Researcher: The target is a YlmC/YmxH family sporulation protein from Proteinivoraceae: MRISDLRNKEILNFNEGLLIGQFDDLEIDLEKGLIKSLIISGKRGFLGFFHDEPDIIIPWNKIIKIGHDVIIVDLSPNNEKDFKFEGEK

The starting binder is a nanobody: EVQVVESGGGLVQPGGSLRLSCAASGFTFSNTLTDIAWYRQAPGNQHERVAIIYAFGRTDYPDSVKGRFTISRDNAKNTGYLQMNSLKSEDTAVYYCARIVIDLEDGRLSSYWGQGTQVTVSS

Backbone model:
Amino acid sequence: MRISDLRNKEILNFNEGLLIGQFDDLEIDLEKGLIKSLIISGKRGFLGFFHDEPDIIIPWNKIIKIGHDVIIVDLSPNNEKDFKFEGEK
Amino acid sequence: EVQVVESGGGLVQPGGSLRLSCAASGFTFSNTLTDIAWYRQAPGNQHERVAIIYAFGRTDYPDSVKGRFTISRDNAKNTGYLQMNSLKSEDTAVYYCARIVIDLEDGRLSSYWGQGTQVTVSS
């Protein structure tokens, strides 16, 4: 499987039932040649930027399943992406 | 066959209210998550999402309708609702319901759309 095949998939946070987008960057362990995390950048377009968005970091061990159209992850409550955190800003 | 049908549109005066319904049938999904969204399109404009309710109940709205529109769902009836209050002439559009279904076993994502219901806000 190529990284481009993964980048085309939407990411579902199972904890909230929420589609959170596609990753656009990776964190790599160069010594082991492993992917540590998928990263969804918090950027909006310059003119479309209406509030500051943090990066979403998805550790590899939080991936439940890599499906046909979606990557299913579980970003637990101590993650800044949990439903209560996002919905209350 | 999966069917999504909107209802509840019509003609209303400014300041009035309407409640749209989004009924679905023909769904045989087990082990799925379903989000329900409402979009609108006025003549000469792009489609605009005006509400979404996620599978676990979180909602989101654009500023143009926040505080005036409320989305809800009744999973037992397989129906979503959009309550529209304090309607303005700018809300005149065809309103479409979309159901976004995620199969948790194979990770397939499908979307199902209704035919639309006309909402007209006019004095």

With each chain numbered sequentially, where do they meet?

Modeller: Every structure and binding effect here is computed, a judgement from a predicted interface rather than a measurement. The target offers hydrophobic strand residues, including L12, L18, L19 and V70, flanked by loops at F14 to E16 and G67 to D69. The binder's CDR1 meets target L12, CDR2 covers target N15 to L18, and CDR3 lies across the hydrophobic patch while pairing its backbone with target H68 to V70.

Researcher: Taking that as the parent sequence, what does F56L+I102S+R108Y+L109F do?

Modeller: It scores far below the parent and cannot be placed reliably. In the parent, F56 meets target N15 to G17, R108 hydrogen-bonds to target H68, and I102 and L109 share target L19 and V70. Serine may strip away hydrophobic cover, but no swap can be singled out.

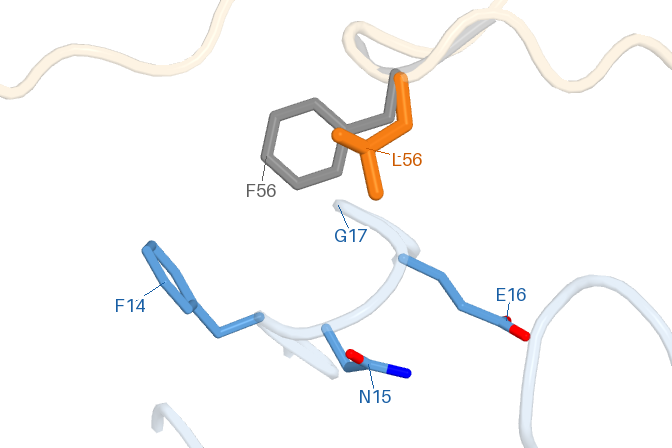
F56L overlaid on the parent's pose near target F14 to G17, with the old side chain gray, the new orange and target residues blue. In every panel, a dashed line is a polar contact in that particular model; the text follows the consensus of the predictions, so the two can differ.

Researcher: What about D35S+I102W?

Modeller: Binding is predicted to diminish sharply, with no dependable pose. D35 in CDR1 only grazes target G17, whereas I102 in CDR3 nestles against target L12, L19 and V70. Tryptophan may be too bulky there.

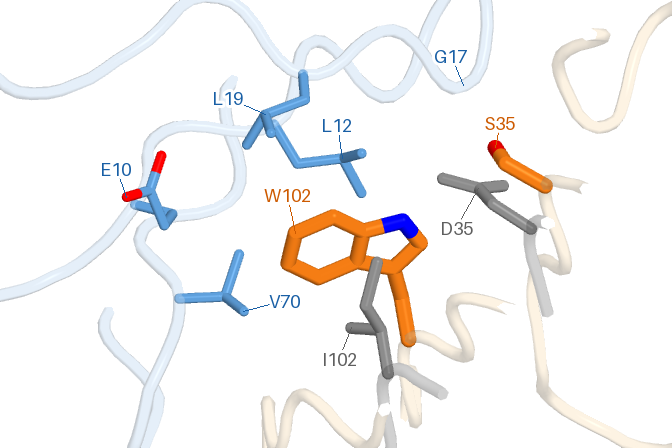
I102W and D35S with target E10, L12, G17, L19 and V70.

Researcher: And L104W+R108M, both in CDR3?

Modeller: This variant scores below the parent, and its placement is uncertain. L104 originally rests against target F14, where a larger ring might fit poorly. Methionine also cannot reproduce arginine's hydrogen bond to target H68, so either swap could be responsible.

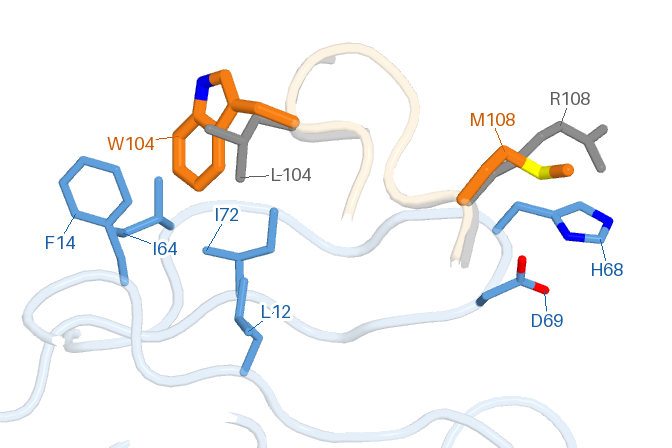
L104W and R108M with target L12, F14, H68 and D69.

Researcher: How does Y54D fare?

Modeller: It is predicted to diminish binding. Y54 in CDR2 leans on target L18. The new contacts are unclear, but a short, charged aspartate is probably a poor partner for leucine.

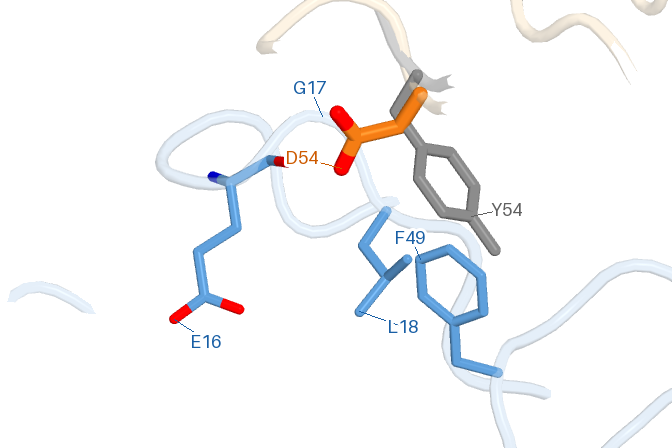
Y54D with target E16, G17, L18 and F49.

Researcher: What happens with R58L+G107R?

Modeller: It falls far below the parent and has no trustworthy pose. R58 in CDR2 only brushes target E16 and L18, while G107 makes backbone hydrogen bonds with target D69 and V70. Such a close approach may leave no room for arginine's side chain.

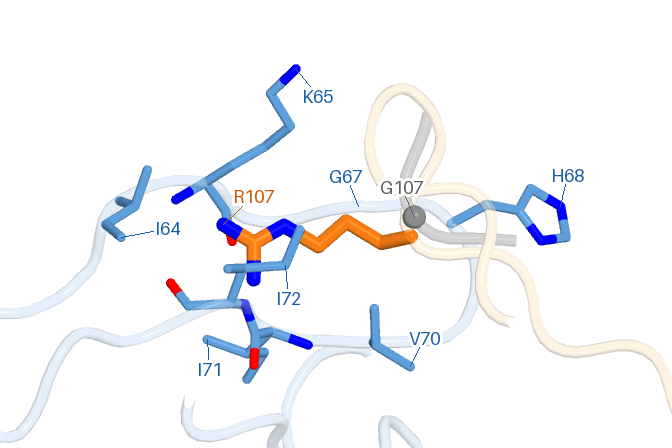
G107R overlaid on the parent's pose near target K65, G67, H68 and V70.

Researcher: And F56L+I102M?

Modeller: A large loss of binding is predicted, with the geometry unresolved. The swaps replace the ring over target N15 to G17 and the branched side chain against target L12, L19 and V70. Both stay hydrophobic, which suggests that shape matters too.

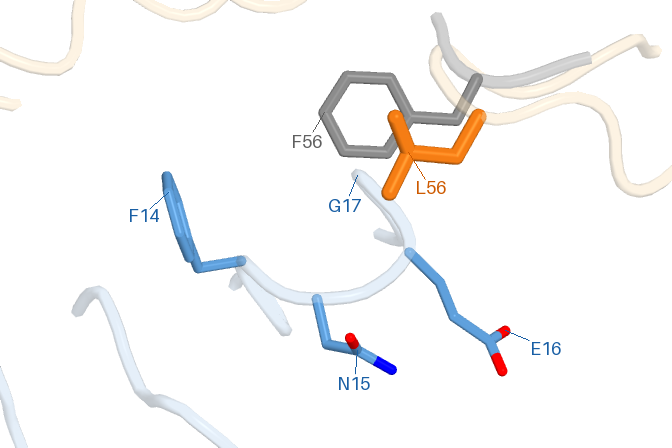
F56L with target F14, N15, E16 and G17.

Researcher: What does L33Y+F56L do?

Modeller: It scores far above the parent and becomes the new parent sequence. In CDR1, L33 touches only target L12; tyrosine also reaches target F14 and G17 and hydrogen-bonds to the F14 backbone. L56 keeps target E16 and G17 but gives up N15. Elsewhere, binder R58 settles against target L18, and binder L109 leaves target L19. Tyrosine's broader, polar-tipped contact plausibly explains the gain, though the swaps are not separated.

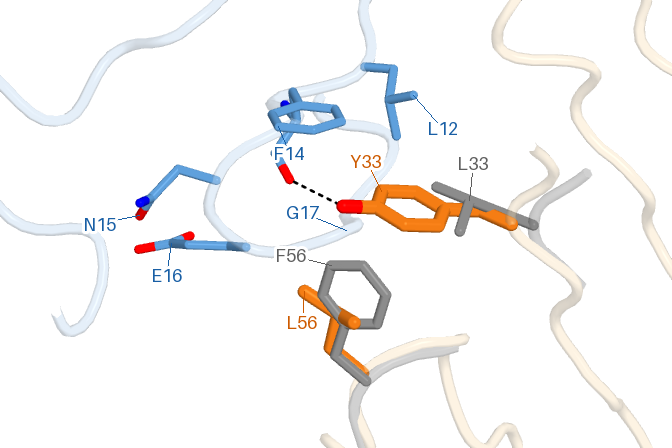
F56L and L33Y with target L12 and F14 to G17.

Researcher: How about L56H+R58K+E105W+G107Y?

Modeller: That lands far below the new parent, without a reliable placement. It alters CDR2 contacts with target E16 to L18, along with CDR3 residues that hydrogen-bond to target K65, D69 and V70. Crowding at binder position 107 is again one possible cause.

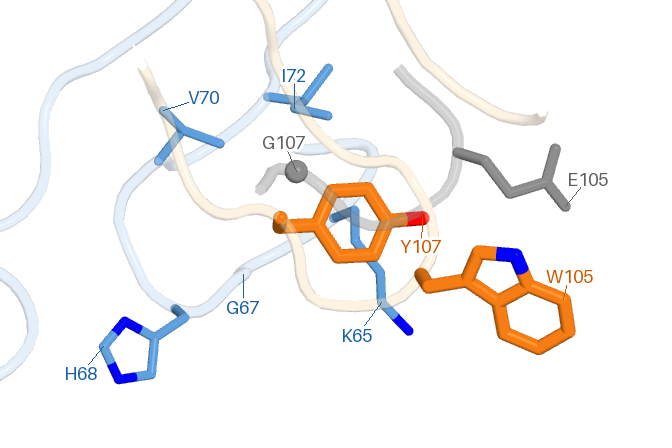
G107Y and E105W with target K65, G67, H68, V70 and I72.

Researcher: And Y33V+D106H?

Modeller: The pair is predicted to diminish binding greatly. Valine keeps target L12 and G17 but loses both the packing and the hydrogen bond with F14, while H106 retains the backbone bond to target H68. Binder L56 also loses target G17, and added CDR3 contacts with target H68 and V70 do not compensate. The missing tyrosine seems the likelier cause.

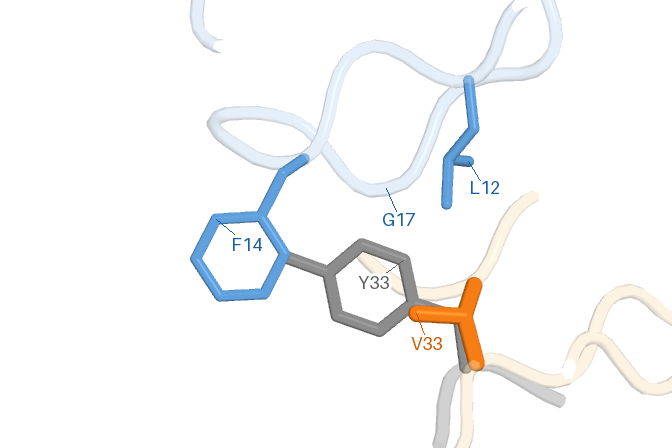
Y33V with target L12, F14 and G17.

Researcher: What comes of Y33W+E105Y+G107R+R108K?

Modeller: It scores far below the parent, and its contacts cannot be read with confidence. Tryptophan lacks the hydroxyl suited to the target F14 backbone, and the other swaps change the stretch running along target K65 and H68 to V70. Every variant replacing G107 fares badly, though always alongside other swaps.

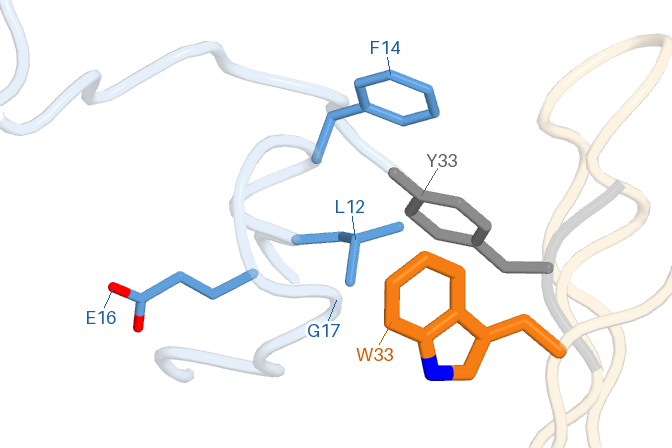
Y33W with target L12, F14, E16 and G17.

Researcher: What about E105D?

Modeller: Predicted binding is essentially unchanged, so the parent stays. Either CDR3 residue makes a backbone hydrogen bond with target K65, which may explain why shortening the acidic side chain matters little.

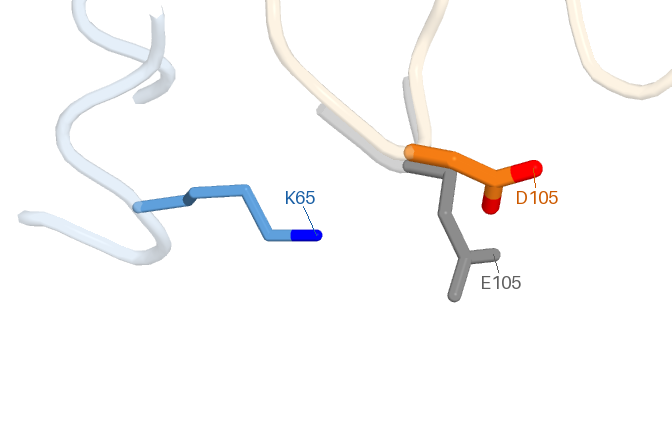
E105D with target K65.

Researcher: And Y54V+D106S?

Modeller: This scores level with the parent and is not kept. Valine still contacts target L18, and serine preserves the backbone bond to target H68. CDR3 gains contacts with target L19 and V70, while binder L56 loses target G17. Set beside Y54D, this suggests position 54 needs hydrophobic character more than a ring.

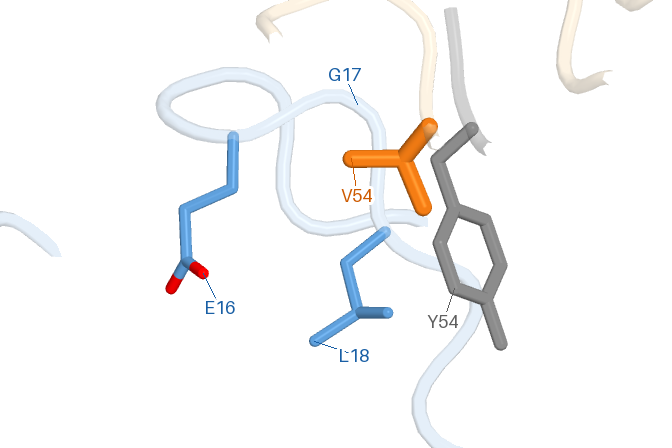
Y54V with target E16, G17 and L18.

Researcher: What does D60N do?

Modeller: It makes no appreciable predicted difference, and the parent stands. Neither aspartate nor asparagine at this CDR2 position has a lasting contact with the target.

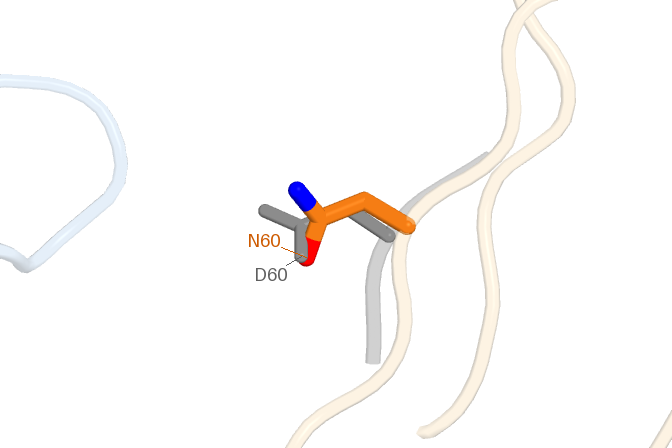
D60N, with no target residue near enough to draw.

Researcher: How does D35S fare alone?

Modeller: It is predicted to boost binding and joins the parent sequence. Aspartate skims target G17 and serine makes no steady contact, so contacts do not explain the gain. Removing a charge near the interface might help. The result also points to tryptophan as the problem in D35S+I102W.

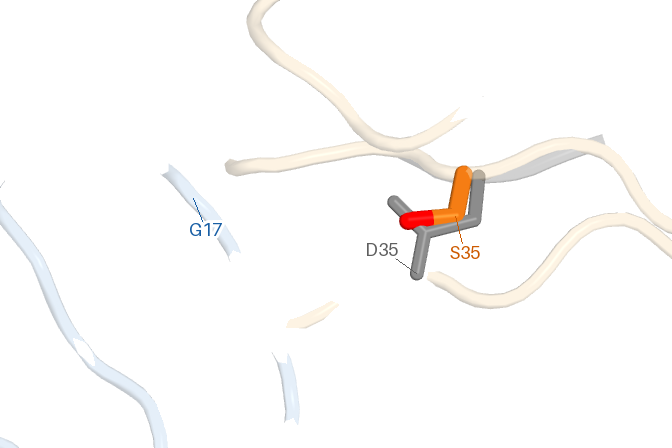
D35S with target G17.

Researcher: And F29Y+D60N+I102V+S111T?

Modeller: This variant scores above the parent, and all four swaps carry forward. Only position 102 steadily touches the target: isoleucine meets target L12 and L19, whereas valine meets L12 and V70. Binder Y54 now reaches target L19. A compact, branched residue may suit this patch, but the credit belongs to the group.

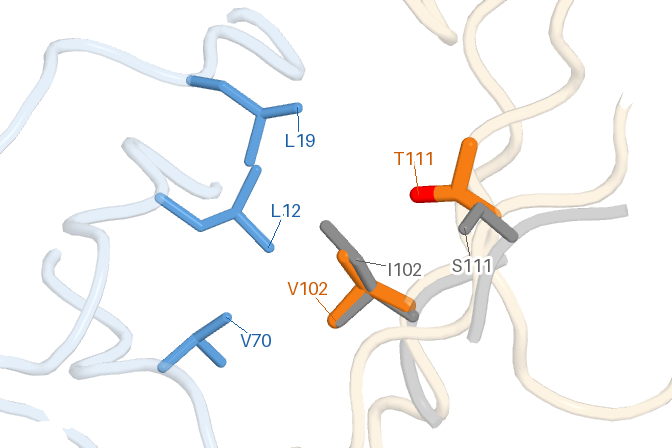
I102V and S111T with target L12, L19 and V70.

Researcher: What happens with Y29F+Y33L+L56M+T111S?

Modeller: Predicted binding drops steeply, leaving no convincing pose. Binder positions 29 and 111 have no steady contacts in the parent, while L56 sits against target E16 and G17. Leucine at 33 cannot supply tyrosine's hydrogen bond to target F14, a likely cost, though methionine could contribute.

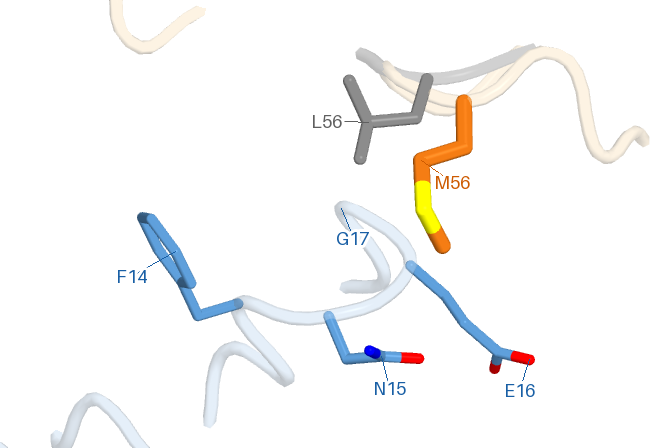
L56M overlaid on the parent's pose near target F14 to G17.

Researcher: How about L109F?

Modeller: It scores below the parent. Phenylalanine keeps this CDR3 position's contacts with target E10, D69 and V70, including the backbone bond to D69, and adds L19. However, binder R108 loses its hydrogen bond to target H68, so the ring may gain contact at its neighbour's expense.

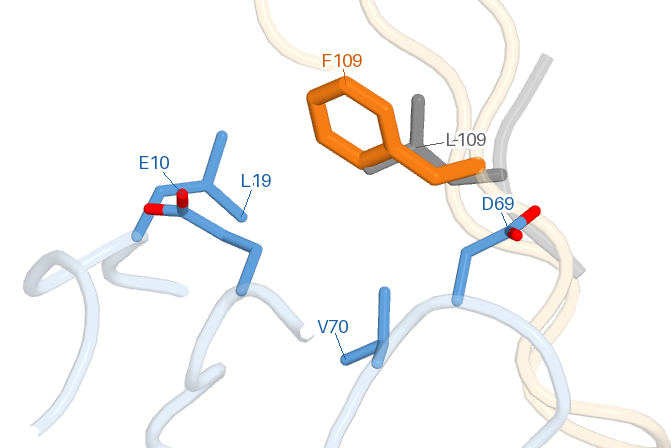
L109F with target E10, L19, D69 and V70.

Researcher: And E105D on the current parent?

Modeller: The two score about the same, and glutamate stays. The backbone bond with target K65 again persists, apparently indifferent to side-chain length.

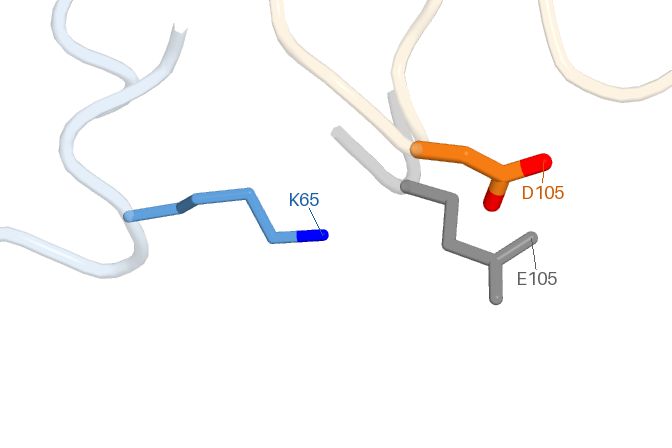
E105D beside target K65.

Researcher: Which design comes out best overall?

Modeller: The one carrying F29Y+L33Y+D35S+F56L+D60N+I102V+S111T, which scores far above the start and has a confidently predicted interface: EVQVVESGGGLVQPGGSLRLSCAASGFTYSNTYTSIAWYRQAPGNQHERVAIIYALGRTNYPDSVKGRFTISRDNAKNTGYLQMNSLKSEDTAVYYCARIVVDLEDGRLSTYWGQGTQVTVSS

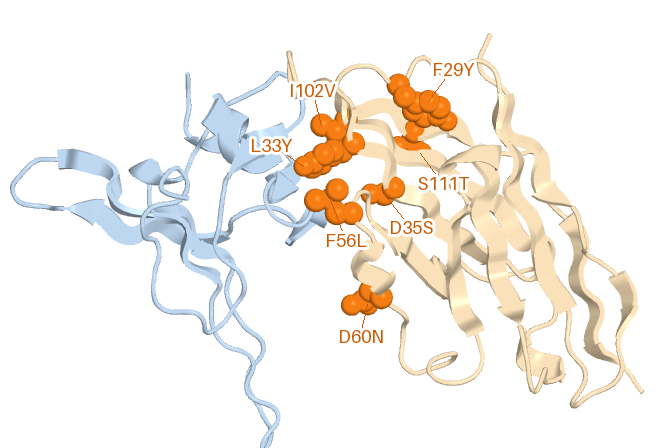
The whole final complex, with the target pale blue, the binder pale orange and side chains that differ from the start as orange spheres.

Researcher: What does this target want from a binder?

Modeller: The predictions favor closely fitting hydrophobic side chains edged by hydrogen bonds. Tyrosine at binder 33 covers target L12, F14 and G17 and bonds to the F14 backbone. Valine or isoleucine suits 102, against target L12, and tyrosine or valine suits 54, against target L18. Leucines at 56, 104 and 109 complete the packing, and serine is preferred over aspartate at 35.

Binder R58 forms a salt bridge with target E16, and binder R108 bonds to target H68. The CDR3 stretch from 105 to 109 makes backbone bonds with target K65 and H68 to V70, tolerating aspartate at 105 and serine at 106.

The predictions disfavor aspartate at 54 and phenylalanine at 109. Less certainly, because those swaps come in combinations, they also argue against replacing Y33, G107 or R108, and against serine, methionine or tryptophan at 102.